Mutations of a minibinder against a plant UDP-3-O-acyl-N-acetylglucosamine deacetylase

The target was UDP-3-O-acyl-N-acetylglucosamine deacetylase from land plants, and the binder was a 75-residue miniprotein.

Target sequence: MSTSVPWLPSTMASCGHLSLMRAARIGLPFQLLSSELLPCEVRNTRGKFCRRSSAPFTAHTQVAEELTSDVRRVETEKPQLTVAKSLVKSGVGLHSGVWAEVKILPAAAGEGRYFVVRDTHGDERSDRIPAALSYVRDTTLSTWLGGPTKKGVGTVEHLLSALEGLGVDNCRIELTGGNEVPLLDGSALQWVEAIEDAGLSIALDKQGTSQSRKVLVINEPITVCHGDSFVAAFPAASSRLTYGIDFPQVPAIGRQWFTWSADDIGAYKSEVAPARTFGIFEQIKQLQAVGLIKGGTLENALVCSMETGWVNPPLRFSDEPCRHKLLDLLGDLALCAYNGHPGLPVAHIVAYKASHALHIKFGEALQQRGT

Starting design: MIQVIDKTIKLKDSDGNLYTAELRLFEDDEGELKYFLTLKDEDGNIVDDGMLRFIDEDTVEVDGVNGIIKYELLD

The predicted pose of the binder on its target:
Amino acid sequence: MSTSVPWLPSTMASCGHLSLMRAARIGLPFQLLSSELLPCEVRNTRGKFCRRSSAPFTAHTQVAEELTSDVRRVETEKPQLTVAKSLVKSGVGLHSGVWAEVKILPAAAGEGRYFVVRDTHGDERSDRIPAALSYVRDTTLSTWLGGPTKKGVGTVEHLLSALEGLGVDNCRIELTGGNEVPLLDGSALQWVEAIEDAGLSIALDKQGTSQSRKVLVINEPITVCHGDSFVAAFPAASSRLTYGIDFPQVPAIGRQWFTWSADDIGAYKSEVAPARTFGIFEQIKQLQAVGLIKGGTLENALVCSMETGWVNPPLRFSDEPCRHKLLDLLGDLALCAYNGHPGLPVAHIVAYKASHALHIKFGEALQQRGT
Amino acid sequence: MIQVIDKTIKLKDSDGNLYTAELRLFEDDEGELKYFLTLKDEDGNIVDDGMLRFIDEDTVEVDGVNGIIKYELLD
Repeated sequence: MSTSVPWLPSTMASCGHLSLMRAARIGLPFQLLSSELLPCEVRNTRGKFCRRSSAPFTAHTQVAEELTSDVRRVETEKPQLTVAKSLVKSGVGLHSGVWAEVKILPAAAGEGRYFVVRDTHGDERSDRIPAALSYVRDTTLSTWLGGPTKKGVGTVEHLLSALEGLGVDNCRIELTGGNEVPLLDGSALQWVEAIEDAGLSIALDKQGTSQSRKVLVINEPITVCHGDSFVAAFPAASSRLTYGIDFPQVPAIGRQWFTWSADDIGAYKSEVAPARTFGIFEQIKQLQAVGLIKGGTLENALVCSMETGWVNPPLRFSDEPCRHKLLDLLGDLALCAYNGHPGLPVAHIVAYKASHALHIKFGEALQQRGT
Repeated sequence: MIQVIDKTIKLKDSDGNLYTAELRLFEDDEGELKYFLTLKDEDGNIVDDGMLRFIDEDTVEVDGVNGIIKYELLD
């Protein structure tokens, strides 16, 4: 039974005998356990990978600390954008069931994306809520933003996904009637269509000058975890998002993976934006009984039974649940935006069994490693 | 600091088609090794992203965008 070796450092304790054999098969170093034992680089030759384990290896950590931060904003040759004219959508919020009108207006270069809730108190702090990590208040079931007061704006992720996906760097978002962004059909498609109908224009600052868009770039991998769930980012030449979900208790959902590449022109609208939010039938009544998802209907969410499958087919895609999780990831990453610079890094970002909370934890890790 | 190791490996499917994969290895909070890959065909087109699992010394499964697919590990 206990042929595993509990005396090994923690990295080796997670490896079984077969796992060590398989790592050796592909040429990975045996010693992943401590900085004192690791070689400075991974090598290709297996018969000779006992290459100078005596080689010093501490230098790689200290070099990173002396240079620039692991995360930087890099100039592009593209100007910051805004909407060319205002647009309006209205509907009920998923959790509150309360009707709200959302008006999206042009904003100056450098202003970024921000919310204003009307008919709240006239205090200036409560009138403007930047769509930024420092304003996140709650990530249970949906993403909520708030300022120093207790009032805030909720369920922002679908709208932010559309704004980030279409490259709207600066805009003012006014809510009237309620403080939750309407769910619409449960996807980002109606936001994308409204933004496209409004059009985009180059944003100008107070001096009438355009500002360059700067993008986040990472120099080293970044990983955040919660149990076996994770969000991991790897340096890459372009932005890619990969999302995996696993619902073994809900066979009609099962295991799904989906990838979206930001370089694929029009792919956000055609492959991501139409994906609707979903819920598990057996859980919905319990959530509604405690005052959550009051605005959820079969017209604005997919509903799946653990036993009988989809309550309200057809799906827009066979992997629609996974695509919606990726839509939410992009919306949560949009909160990494700063002064009209986009939130989505130039990296390959992989999320597995993640959540709004884990998405935000990842965004915070990016920020902590930046300036 | 979590160590991530990049490695290129070669895979062959049951029809004999050849692929290259960029393999990423990292640990989760529980100390479990995760093997994530991006798979490219011979033309360099990305054809899958997913998690790799060893079946035996020469056989792996990729659970990714295209579902669960077995490959022969070439090296």

The site lay mostly on β-strands of the target, where hydrophobic F230, F234, W257 and V350 mixed with polar T242, H348, R240 and R255. The starting design also touched the target's N-terminal region, around R25. All structures and outcomes were computed rather than measured, with each mutation's effect inferred from the modelled interface. Each mutant was built on, and compared with, the best design so far, called the working design.

1. Q3A was expected to bind about as tightly as the starting design. Binder Q3, in the first strand, had only grazed target L32, and alanine made no lasting contact. Small changes appeared elsewhere, including binder M1 settling against target T223. The glutamine seemed to contribute little, and the mutation was not kept.

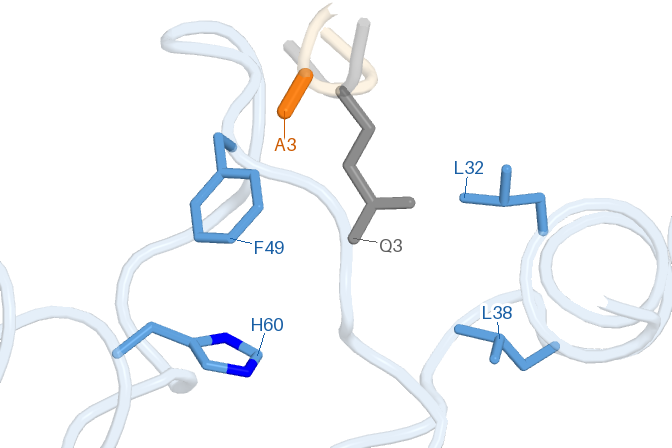
Q3A beside target L32 and L38, with the old side chain in gray, the new one in orange and target residues in blue. Throughout, dashed lines are the polar contacts of just the one model drawn; some don't hold up in repeat predictions, and the text doesn't count them.

2. The predicted consequence of K34N was preserved binding. Binder K34, in the fourth strand, had brushed target D228 and F230, while asparagine brushed only F230. The pose shifted, bringing binder E30 near the like-charged target D228. Neither this nor the loss of the positive charge had an evident cost, and K34 stayed.

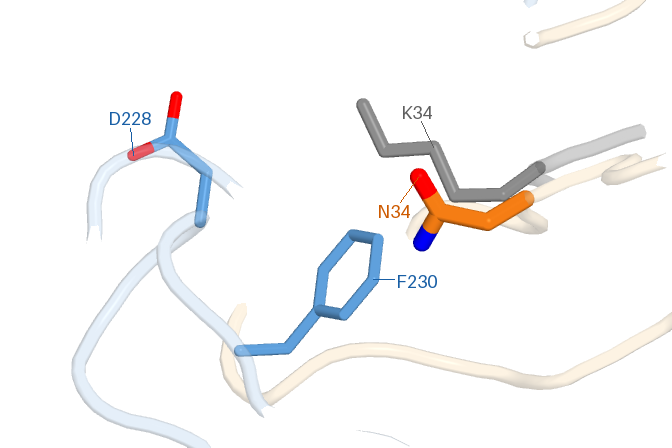
K34N with target D228 and F230.

3. The L33E mutant was predicted to associate with the target more readily than the working design. Binder L33, also in the fourth strand, had had no steady partner. In a shifted pose, the glutamate lay against target W7. Its methylene groups could rest on an aromatic ring, and replacing an idle leucine with a charge may have favored a different seating, but the contacts did not settle the cause. L33E became the working design.

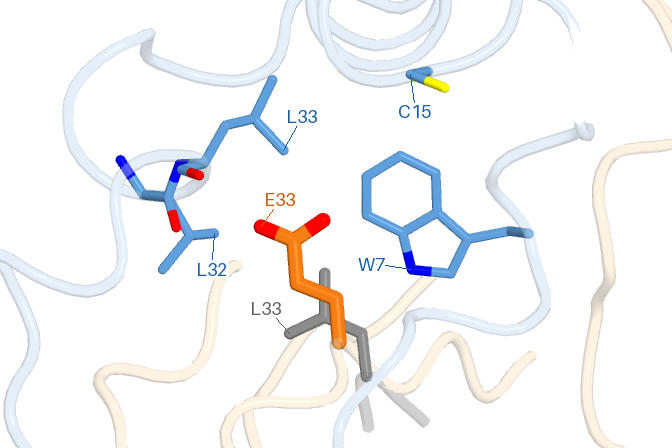
L33E with target W7, C15, L32 and L33.

4. M1V gave parity in predicted affinity. The binder's N-terminal methionine had skimmed target L38, P39 and C40, whereas valine rested on target Q62 after the pose moved. Such an easy exchange of partners suggested that this terminus was no anchor. M1 was retained.

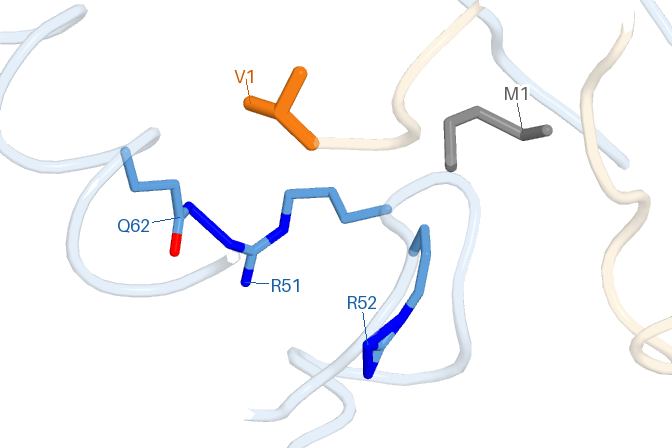
M1V with target R51, R52 and Q62, the old binder overlaid on the new pose.

5. With I2L, modelled binding held steady. Binder I2, in the first strand, had lightly touched target L38, P39 and C40, and leucine packed against target P221 instead. Proline's ring is a reasonable partner for an aliphatic side chain, but the new contact brought no clear advantage, and the mutation was set aside.

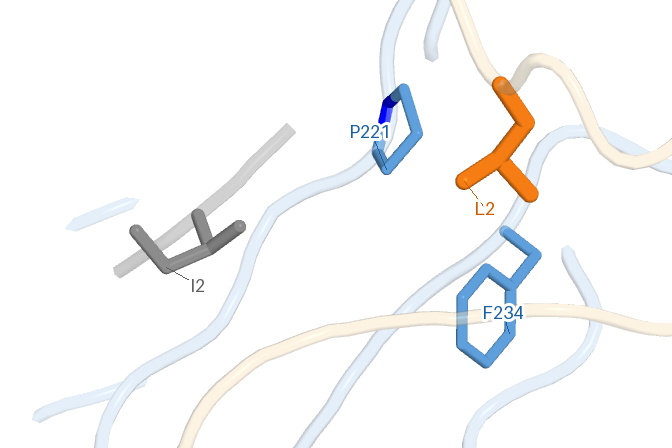
I2L with target P221 and F234, the old binder overlaid on the new pose.

6. Introducing D56N produced no real shift in predicted binding. Neither aspartate nor asparagine at this position in the binder's fifth strand held a steady contact with the target, although the pose changed. The charge appeared unimportant to the interface, and the working design stood.

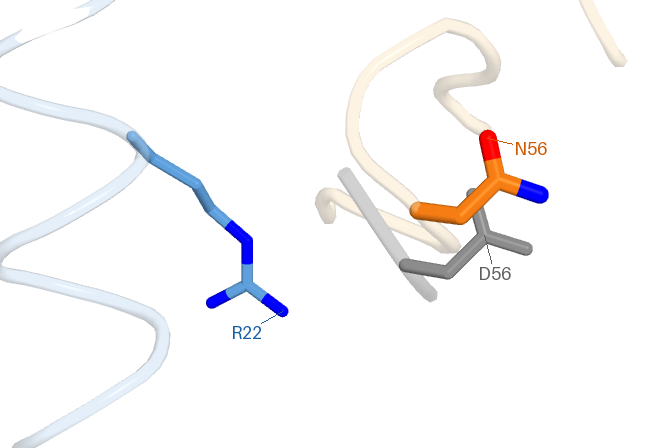
D56N with target R22.

7. The I5V mutant was expected to bind about as well as the working design. Binder I5, in a loop, had packed against target L28 and L32. The shorter valine lost that packing as the pose shifted, which suggested that this hydrophobic contact with the N-terminal region was dispensable. I5V was not adopted.

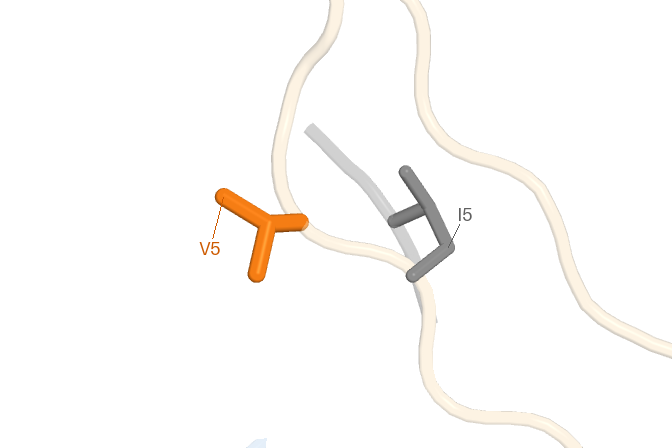
I5V with the old binder overlaid on the new pose and no target residue near enough to draw.

8. D58N left computed binding essentially intact. Binder loop residue D58 had formed a salt bridge with target R25, and asparagine formed a hydrogen bond to the same arginine in an altered pose. Either a neutral polar group sufficed or the pairing mattered little. D58 remained.

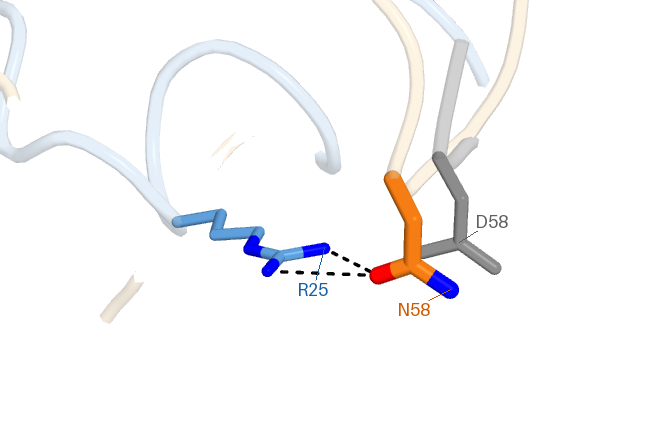
D58N with target R25.

9. The D63W mutant was predicted to associate far less readily than the working design. Binder D63, in the sixth strand, had made a salt bridge with target R255 and a backbone hydrogen bond with target W257. With tryptophan, no reliable pose emerged, so new contacts could not be assigned. The mutation removed the arginine's charge partner, and the bulky ring may also have kept the backbones apart; this mutant could not separate the two effects. It was discarded.

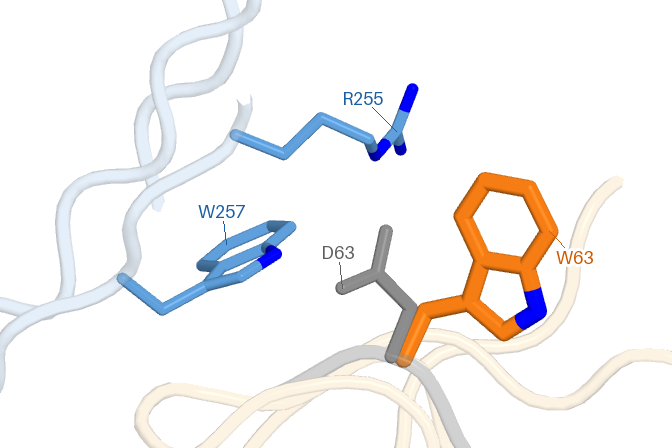
D63W overlaid on the earlier design's pose, with target R255 and W257.

10. D49Y brought a large loss of predicted affinity. Binder D49, in the fifth strand, had formed a salt bridge with target R240 and a hydrogen bond to target T259. The tyrosine mutant could not be placed on the target with confidence. A large, neutral ring probably fitted poorly among polar groups that had accommodated a compact carboxylate. D49 was kept.

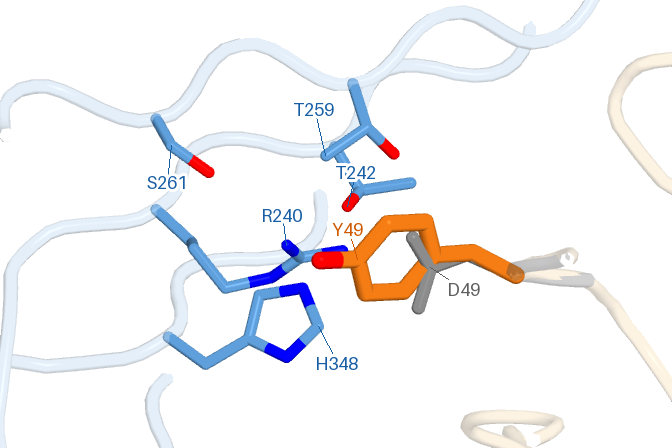
D49Y overlaid on the earlier design's pose, with target R240, T242, T259, S261 and H348.

11. With F36Y, modelled binding became looser. Binder F36, in the fourth strand, had packed against target T242, W257, H348 and V350. Tyrosine kept these partners except T242, which binder D49 now touched. Since the side chains differ only by a hydroxyl, the likely problem was fitting a polar group into a close, largely hydrophobic contact. F36Y was dropped.

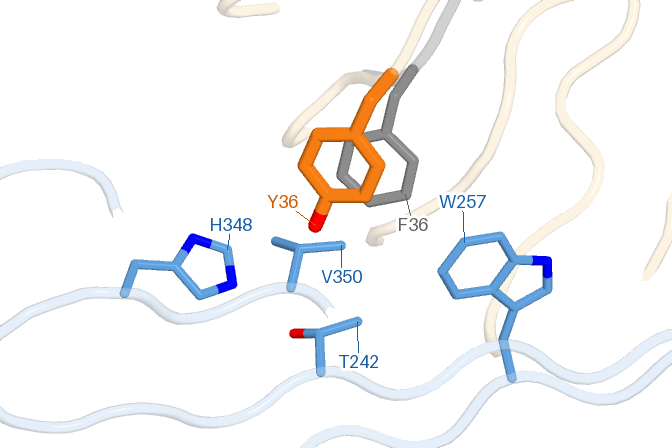
F36Y with target T242, W257, H348 and V350.

12. Introducing L73A made little difference to predicted binding. Binder L73, in the seventh strand, had packed on target R25 and I26 and made a backbone hydrogen bond with R25. Alanine held none of these, while the pose moved and binder Y35 met target L28. The binder seemed able to trade one N-terminal contact for another. The mutation was not carried forward.

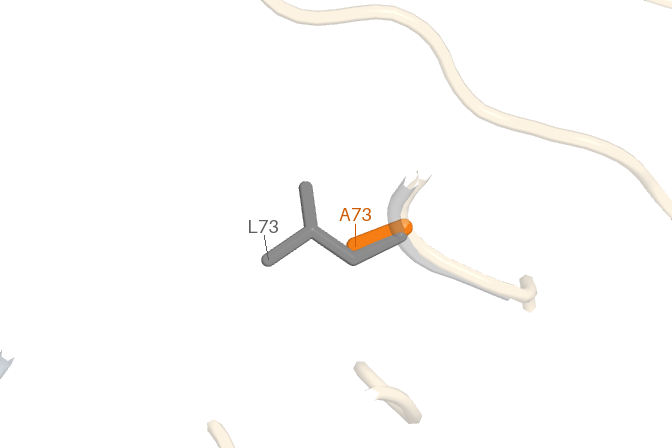
L73A with the old binder overlaid on the new pose and no target residue within drawing range.

13. Q3R was expected to bind about as tightly as the working design. In that design, binder Q3 rested on target L38. Arginine, in a shifted pose, made only glancing contact with target Q31, L32, L33, P39 and R46. As alanine had also been tolerated earlier, the position appeared to care little about size or charge. Q3 stayed.

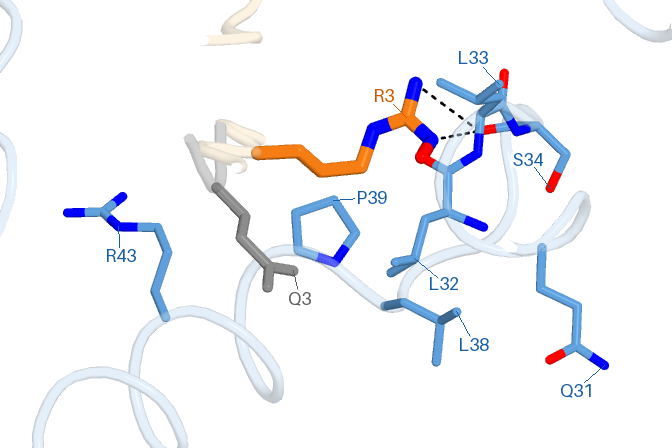
Q3R with target Q31, L32, L33, L38 and P39.

14. The predicted consequence of F26L was largely unchanged binding. Binder F26, in the third strand, had packed on target T223 and F230. Leucine lay against target F230, A232 and F234 as the pose adjusted, and binder K34 gained packing on target D228 and F230. Hydrophobic coverage, with or without a ring, seemed sufficient here. F26 was retained.

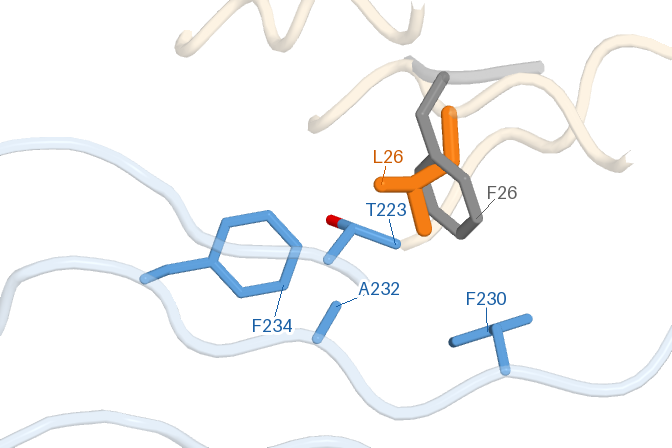
F26L with target T223, F230, A232 and F234.

15. The D75W mutant was predicted to associate about as readily as the working design. The binder's C-terminal aspartate had formed a salt bridge with target R25, while tryptophan only grazed target I26. The pose shifted, and binder L73 lost its backbone hydrogen bond with R25 as well. This again suggested that R25 was not holding the complex together. D75W was not kept.

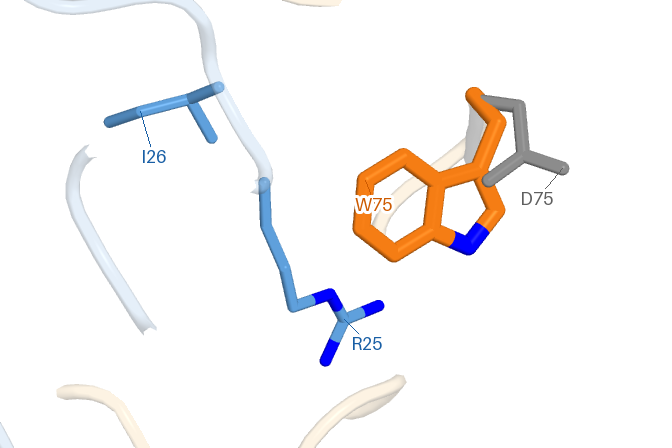
D75W with target R25 and I26.

16. R24L gave a large gain in predicted affinity. Binder R24, in the third strand, had lain against target F234, and leucine packed on target F230 in a new pose. Binder I2 also reached F230, binder F26 met target Y352, and binder D29 formed a hydrogen bond to the backbone of target D228. In exchange, D29 left target C225, binder F36 left target T242, and binder D49 lost its salt bridge with target R240. Removing a long, charged side chain from a hydrophobic patch probably let the binder close around F230. R24L became the working design.

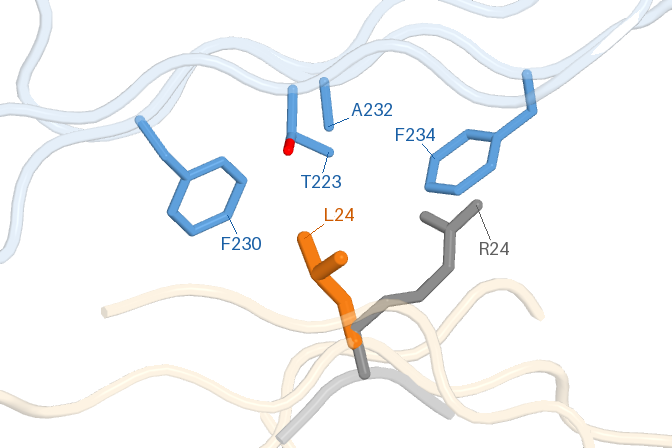
R24L with target T223, F230, A232 and F234, the old binder overlaid on the new pose.

The best design overall was L33E+R24L. It had a confidently modelled interface and was predicted to bind far better than the starting design.

Final design: MIQVIDKTIKLKDSDGNLYTAELLLFEDDEGEEKYFLTLKDEDGNIVDDGMLRFIDEDTVEVDGVNGIIKYELLD

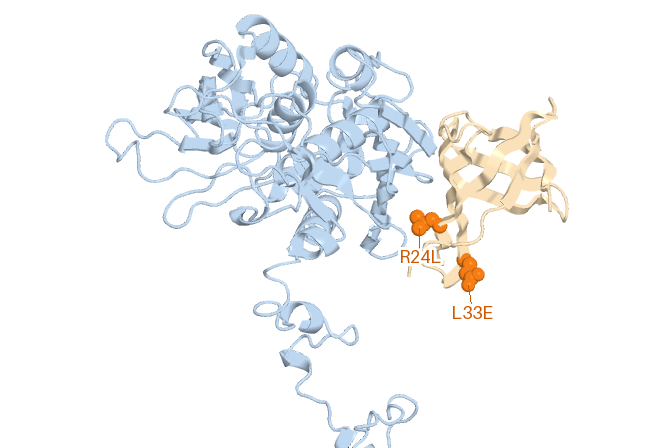
The whole final complex, with the target in pale blue, the binder in pale orange and the side chains that differ from the start as orange spheres.

The predictions favored, above all, hydrophobic coverage of the target's strands. In the final model, binder I2, L24, F26 and F36 gathered on target F230, binder V4 covered target P221 and F234, and binder M51 lay on target W257 and Y352, although V4 and M51 were never varied. Position 24 did much better with leucine than arginine, and position 26 accepted phenylalanine or leucine before R24L was introduced. Position 36, against target W257 and V350, preferred phenylalanine to tyrosine.

The predictions also favored compact acidic residues at binder positions 63 and 49. D63 kept its salt bridge with target R255 and its backbone hydrogen bond with W257. D49 ended up hydrogen-bonded to target T242 and H348, so its value may have lain more in size and polarity than in pairing with R240. Glutamate was preferred to leucine at binder position 33, for unclear reasons, as its contact with target W7 did not persist.

Contacts with the target's N-terminal region, including R25, appeared expendable and were absent from the final interface. The features to avoid, by these predictions, were bulky aromatics at binder positions 49 and 63, a hydroxyl on the ring at 36, and arginine at 24 facing the target's hydrophobic patch.